# Nanobody design review: ribosomal protein eL30

The target is large ribosomal subunit protein eL30 from candidate division MSBL1.

Target sequence: MDVNEELRETESSGKIVLGSNETLDATRSGESKLTIISTTCPGDVEEDIRKYSGREKVPLYYYPGGGKELGLALGKPFLVSTMAIIDTGDSNIRELGDVLDEDQLE

Starting nanobody, numbered sequentially along the chain: QVQLQESGGGLVQAGGSLRLSCAVSGIIVRRFINYWYRQAPGKQRELVAIIANEKNKNYADSAKGRFTISRDNTKNTVYLQMDNLKPEDTAVYYCNAKLRGRDYWGQGTQVTVSS

Structure prediction before any mutation:
Amino acid sequence: MDVNEELRETESSGKIVLGSNETLDATRSGESKLTIISTTCPGDVEEDIRKYSGREKVPLYYYPGGGKELGLALGKPFLVSTMAIIDTGDSNIRELGDVLDEDQLE
Amino acid sequence: QVQLQESGGGLVQAGGSLRLSCAVSGIIVRRFINYWYRQAPGKQRELVAIIANEKNKNYADSAKGRFTISRDNTKNTVYLQMDNLKPEDTAVYYCNAKLRGRDYWGQGTQVTVSS
Repeated sequence: MDVNEELRETESSGKIVLGSNETLDATRSGESKLTIISTTCPGDVEEDIRKYSGREKVPLYYYPGGGKELGLALGKPFLVSTMAIIDTGDSNIRELGDVLDEDQLE
Repeated sequence: QVQLQESGGGLVQAGGSLRLSCAVSGIIVRRFINYWYRQAPGKQRELVAIIANEKNKNYADSAKGRFTISRDNTKNTVYLQMDNLKPEDTAVYYCNAKLRGRDYWGQGTQVTVSS
């Protein structure tokens, strides 16, 4: 699987939200099908994502790059520190990620 | 006091394998997201692998299919199994543990792959 190709397909044929506030809202509500975290995501944002994903059983994917690389993968001129997938469209992106273990949630 | 100590580096011929270990004290490693980074001479440090748990492991494109990150929670140790090594894998490898803005690094272990 080429993750960056699946991300572009998801954006094209599905629905995504970008940025800390929108990602947290989607994860907290359980609307997110997969929440993606870059290596440069702020620690307090990541902690809240971990908490809500555990409660709502939302899979997490730790992107192997920072917000710059993730933004570039989506064709964006800005950093994307974290994002959520609302509708996978025609992609196979849902095969990524997994729900964290309970002891990682605190 | 938190301490991350890498080991297992060395000189290996192309096509060979090495297993790096990161022994961790002062924190419970399983609660952290654990990373391996590497830095070759004259280059910027780059991500190699991430482990959140056994079902949540991710790799940079350069490592996919050849490297495997793992964790032994009873030994509080993170591993990087490196197979089919290439000269371009030559670098200092660092383990990293991150939780809630706390960001702990080891001192690094040298891996040198000869052609």

Every structure and binding outcome here comes from computation rather than experiment.

## Contacts around target Tyr62 and the Glu46–Arg50 helix

Round 1 tries Y35D/N56T/R100S. Binder Tyr35 grazes target Thr39 and Tyr62, Asn56 hydrogen-bonds to the target's Leu60 backbone, and Arg100 forms a salt bridge with target Glu47. Think of the trio as a predicted downgrade to binding. No reliable pose emerges, though shifting charge toward negative may suit this acidic surface poorly.

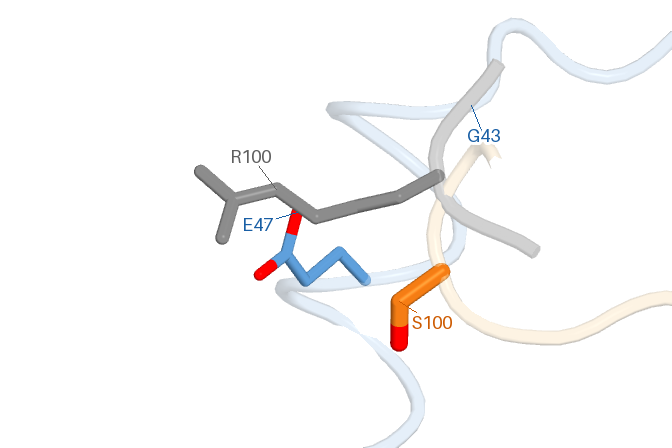
R100S beside target Gly43 and Glu47, with the old side chain gray, the new one orange and target residues blue. In every panel, a dashed line is a polar contact in that particular model; the text goes by what most predictions agree on, which may be fewer bonds.

Round 2 makes I50V/N53V. Binder Ile50 rests against target Tyr62 and Pro64, while Asn53 skims target Val99–Asp101 and Gln104. When the pair enters the starting design, predicted binding weakens. The model cannot place this variant with confidence, leaving the cause open.

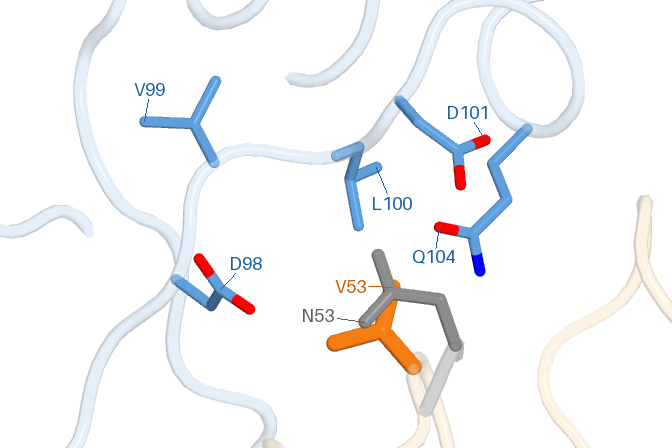
N53V near target Asp98, Leu100 and Gln104.

Round 3 introduces I33V/K98R/R102Q. Binder Ile33 touches target Arg50 and Tyr62, Lys98 hydrogen-bonds to the target's Thr39 backbone, and Arg102 has no lasting partner. This binder is predicted to outperform the start and becomes the working design. Val33 retains target Tyr62, while Arg98 bonds to the target's Thr39 and Cys41 backbones and pairs with its Glu46. Arginine's extra hydrogen-bond donors plausibly help, though no change is isolated.

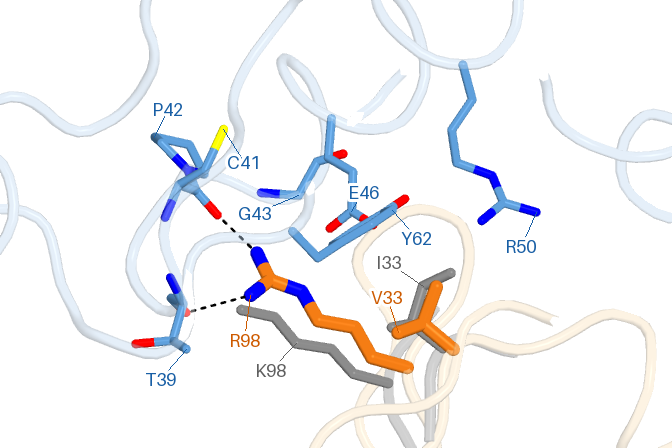
K98R and I33V with target Thr39, Cys41, Glu46, Arg50 and Tyr62.

Round 4 tests R30Q/I50F. Binder Arg30 forms a salt bridge with target Asp103, and Ile50 leans on target Tyr62. Think of this as a large downgrade to computed binding. No dependable pose results; lost charge pairing or crowding by phenylalanine could be responsible.

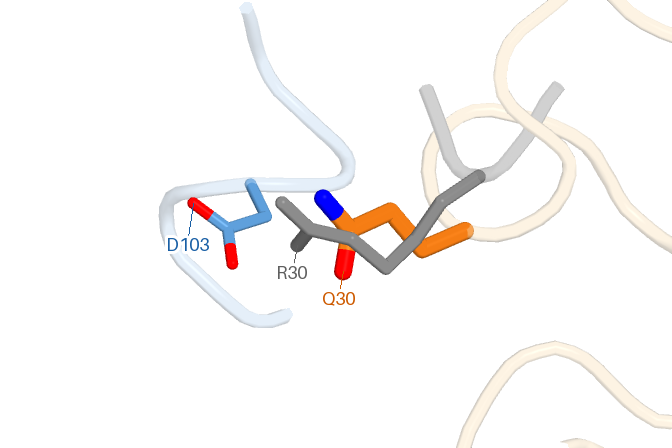
R30Q beside target Asp103.

## The target's Leu60–Tyr62 strand and the Glu47 flank

Round 5 makes N56Q, where the binder's asparagine hydrogen-bonds to the target's Leu60 backbone. When it enters the working design, predicted binding improves greatly, and the change stays. Gln56 bonds to the backbones of target Leu60 and Tyr62, lies against target Tyr61 and hydrogen-bonds to target Asp98. The extra methylene probably lets the amide reach more partners. Binder Asn53 also engages target Asp98 and Gln104, while binder Arg31 and Lys55 lose contacts.

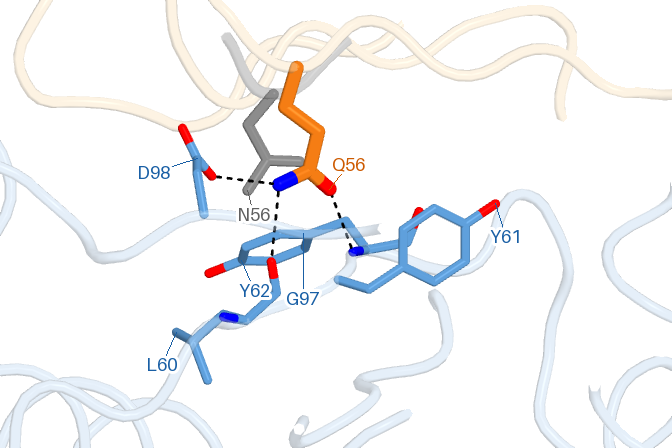
N56Q with target Leu60, Tyr61, Tyr62 and Asp98.

Round 6 tries R100G/D103E. Binder Arg100 now contacts target Glu47, Leu105 and Glu106; the binder's own Asp103 has no consistent contact. The variant is predicted to outperform the working design and replaces it. Gly100 only brushes the target helix and Glu103 stays free, but binder Arg30 gains target Asp101, and binder Arg31 and Leu99 engage target Arg50. Removing bulk may let the loops settle.

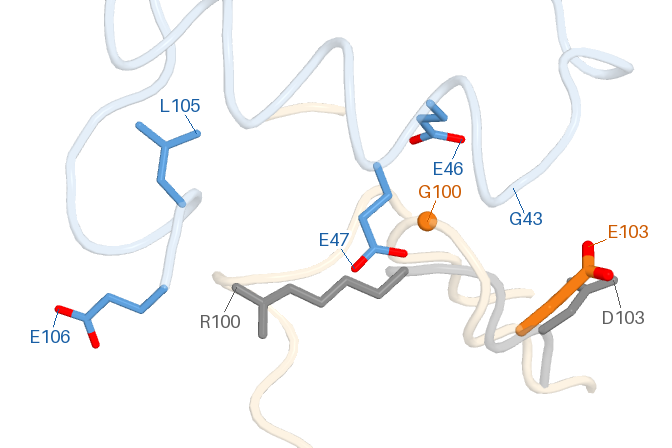
R100G and D103E with target Glu46, Glu47, Leu105 and Glu106.

Round 7 tests E54A/N58V. Binder Glu54 lacks a stable partner, while Asn58 sits against target Tyr61 and Pro64 and hydrogen-bonds to the target's Tyr62 backbone. Think of the pair as a modelled downgrade to binding. Val58 keeps the packing without the bond, Ala54 stays unengaged, and binder Arg30, Leu47 and Ile50 each lose a contact. These losses may matter collectively.

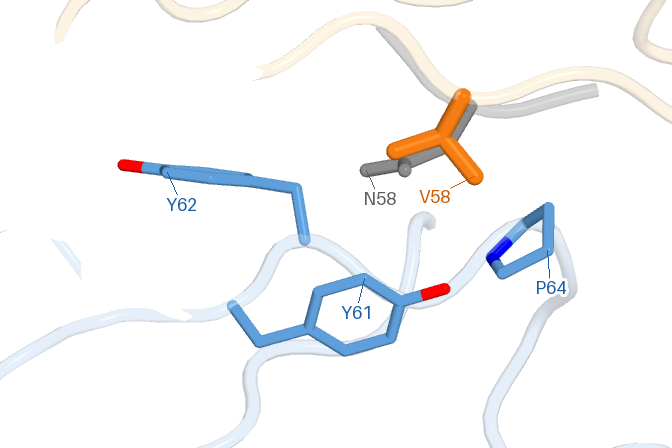
N58V against target Tyr61, Tyr62 and Pro64.

## CDR2 and the target's Asp98–Gln104 stretch

Round 8 combines A52T/N53S/N58V. Binder Ala52 nestles against target Tyr62 and makes a backbone hydrogen bond to target Gln104. Asn53 bonds to target Asp98 and Gln104, and Asn58 holds the target strand. When these changes are introduced, predicted binding weakens sharply. With no trustworthy pose, contacts cannot explain why.

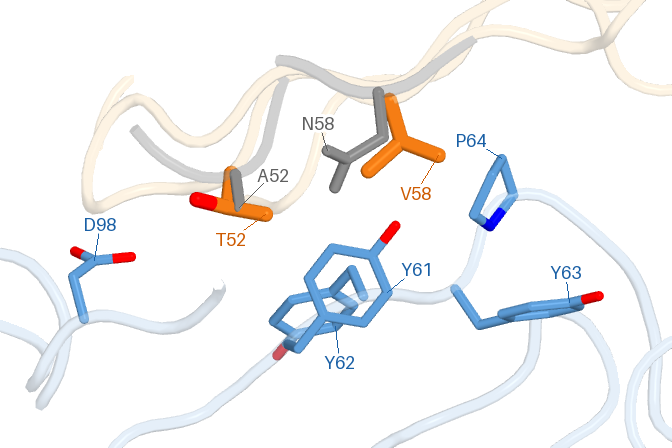
N58V and A52T, laid onto the earlier design's pose, near target Tyr61, Tyr62, Pro64 and Asp98.

Round 9 tries F32A/A52T/N53S, altering the same Ala52 and Asn53 contacts plus binder Phe32, which has no regular partner. This binder is predicted to fall far short of the working design. The pose shifts: binder Ser53 and Glu54 engage target Arg50, Thr52 lacks the bond to target Gln104, and Arg30 loses its salt bridges. Branched threonine may fit poorly beside target Tyr62.

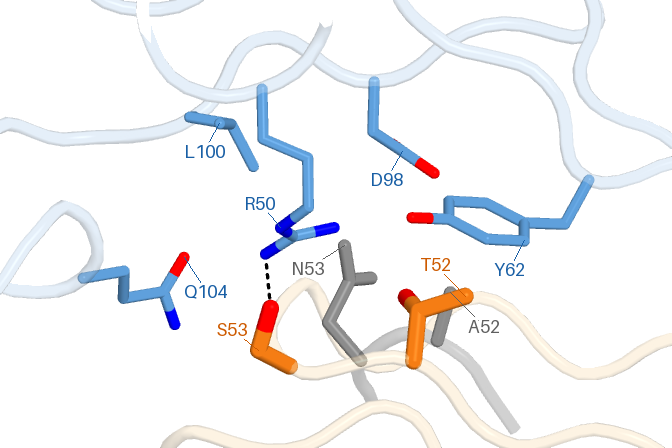
N53S and A52T with target Arg50, Tyr62, Asp98 and Gln104.

Round 10 makes A52T/N53S/E54A, revisiting the contacts with target Tyr62, Asp98 and Gln104 alongside the binder's unengaged Glu54. Think of it as a large predicted downgrade to binding. Binder Ser53 and Ala54 make only glancing contact. Thr52 still meets target Tyr62, but its backbone bond and binder Arg30's salt bridges again vanish, suggesting disturbed seating.

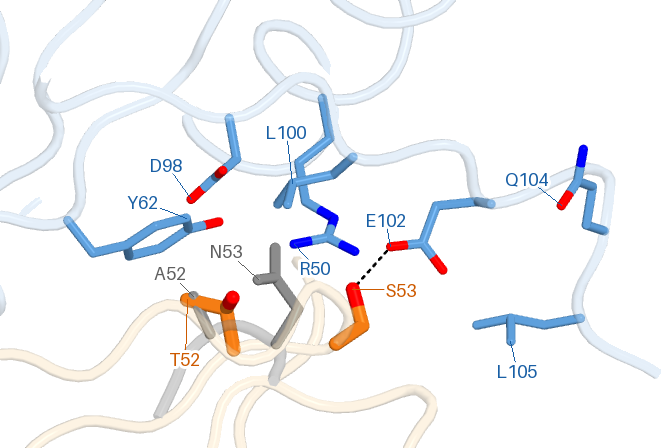
N53S and A52T among target Arg50, Tyr62, Leu100, Gln104 and Leu105.

Round 11 tests R31G/N53L/G100L. Binder Arg31 makes a backbone hydrogen bond to target Arg50 and touches target Glu106, Asn53 bonds to target Asp98 and Gln104, and Gly100 skirts the helix. When these enter the working design, computed binding drops steeply. Leu53 contacts target Leu60, Tyr62, Asp98 and Leu100, and binder Leu100 meets target Glu46 and Glu47, but Gly31 hardly reaches target Arg50. The added packing apparently cannot replace the lost polar contacts.

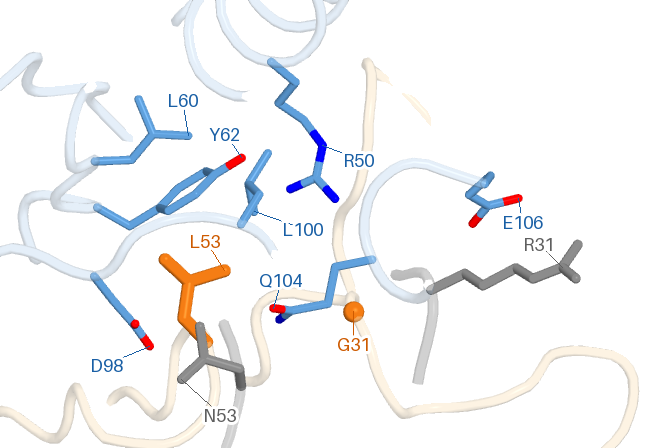
N53L and R31G with target Arg50, Leu60, Tyr62, Asp98 and Glu106.

Round 12 makes N53S/E54A, replacing the hydrogen-bonding Asn53 and its idle binder neighbor. This binder is predicted to perform like the working design and is not adopted. Ser53 keeps the bond to target Asp98. Round 10 differs only by A52T, which ties that large loss to threonine, probably through its bulk.

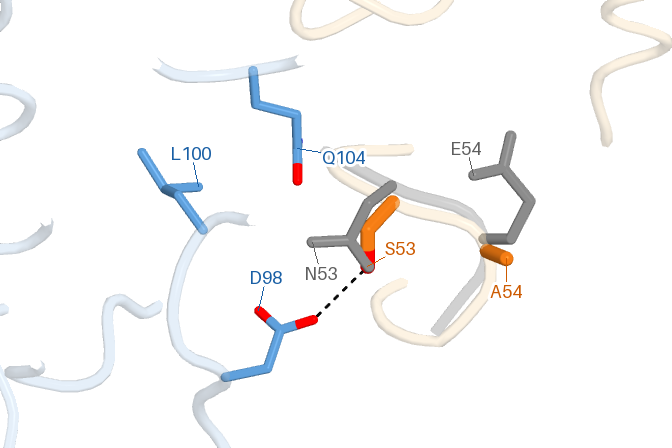
N53S and E54A near target Asp98, Leu100 and Gln104.

Round 13 tries N53T/L99I. Binder Asn53 links target Asp98 and Gln104, and Leu99 lies against target Arg50. Think of this as neutral for predicted binding; the working design stands. Thr53 bonds to target Asp98 and Ile99 preserves the packing, suggesting that position 53's bond to target Gln104 is dispensable.

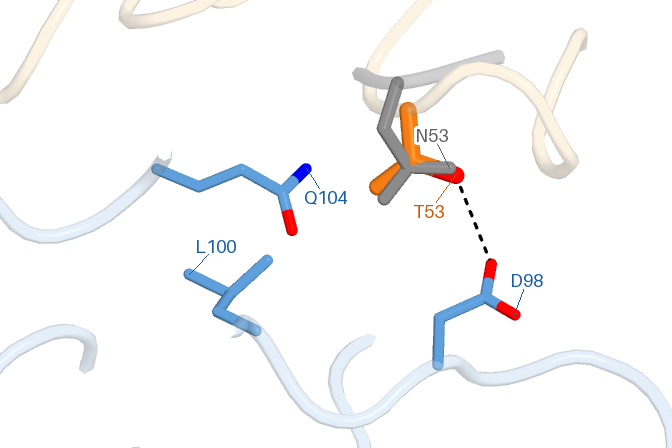
N53T beside target Asp98, Leu100 and Gln104.

Round 14 introduces N53D/N58G/G100D at binder positions touching target Asp98 and Gln104, the strand, and the Glu46–Glu47 patch, respectively. When they are introduced, predicted binding weakens greatly. No convincing pose emerges. Both aspartates would face acidic residues, so repulsion is plausible, and glycine would give up packing on the strand.

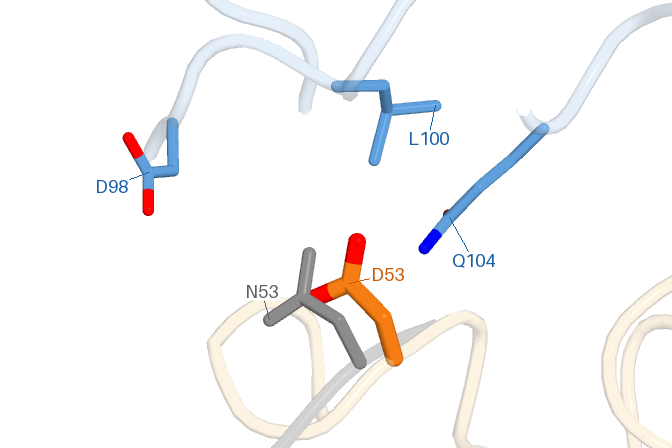
N53D near target Asp98, Leu100 and Gln104.

## The CDR1 and CDR2 edges

Round 15 combines F32A/N53S/N58V. Binder Phe32 has no persistent contact, Asn53 bonds to target Asp98 and Gln104, and Asn58 to the target's Tyr62 backbone. This binder is predicted to outperform the working design and is carried forward. Ala32 remains unengaged, Ser53 touches only lightly, and Val58 rests on target Tyr61 and Pro64. Binder Arg98 trades the target's Thr39 backbone for that of Cys41. These contacts do not explain the gain; set against round 7, it suggests that Val58's companions matter.

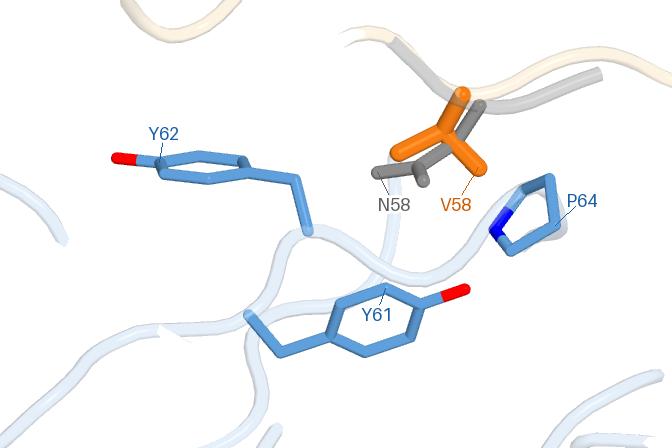
N58V beside target Tyr61, Tyr62 and Pro64.

Round 16 tests R31S/S53T/Y59L. Binder Arg31 contacts target Arg50, Gln104 and Glu106, Ser53 skims target Asp98 and Gln104, and Tyr59 grazes target Pro64. Think of the set as a large downgrade to predicted binding. Thr53 meets target Leu100 and Leu59 stays peripheral, but Ser31 merely brushes target Arg50, and Ala52 loses its bond to target Gln104. Since round 13 tolerates Thr53, losing Arg31 is a likely, though unisolated, cause.

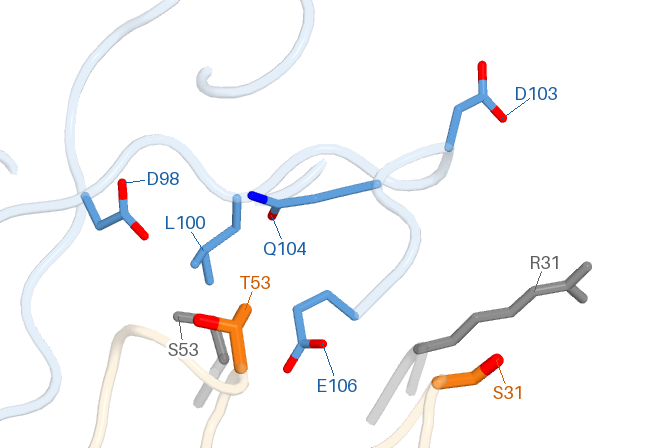
R31S and S53T with target Asp98, Leu100, Gln104 and Glu106.

## The interface as a whole

The best design comes from round 15. It carries F32A/I33V/N53S/N56Q/N58V/K98R/R100G/R102Q/D103E and is predicted to bind far better than the start, with a confidently modelled interface.

Final sequence: QVQLQESGGGLVQAGGSLRLSCAVSGIIVRRAVNYWYRQAPGKQRELVAIIASEKQKVYADSAKGRFTISRDNTKNTVYLQMDNLKPEDTAVYYCNARLGGQEYWGQGTQVTVSS

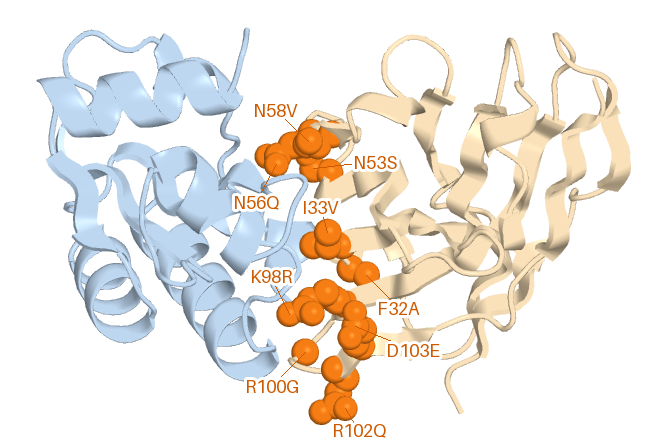
The final complex, with the target pale blue, the binder pale orange and side chains that differ from the start as orange spheres.

The predictions favor aliphatic side chains over target Tyr61, Tyr62 and Pro64, supplied by binder Val33, Leu47, Ile50, Ala52 and Val58, with position 52 kept small. Glutamine at binder position 56, bonding to the target strand's backbone, is the clearest individual gain.

Around that core, they favor binder arginines facing target acids: Arg30 at Asp103, Arg31 near Glu106 and Arg98 at Glu46. Binder position 53 accepts small, neutral polar residues, and glycine serves at 100.

The predictions argue against threonine at binder position 52. Less certainly, because these changes come only in combinations, they also disfavor removing Arg30 or Arg31, resizing Ile50, placing hydrophobic residues at 53, and pointing aspartates at the target's acidic patches.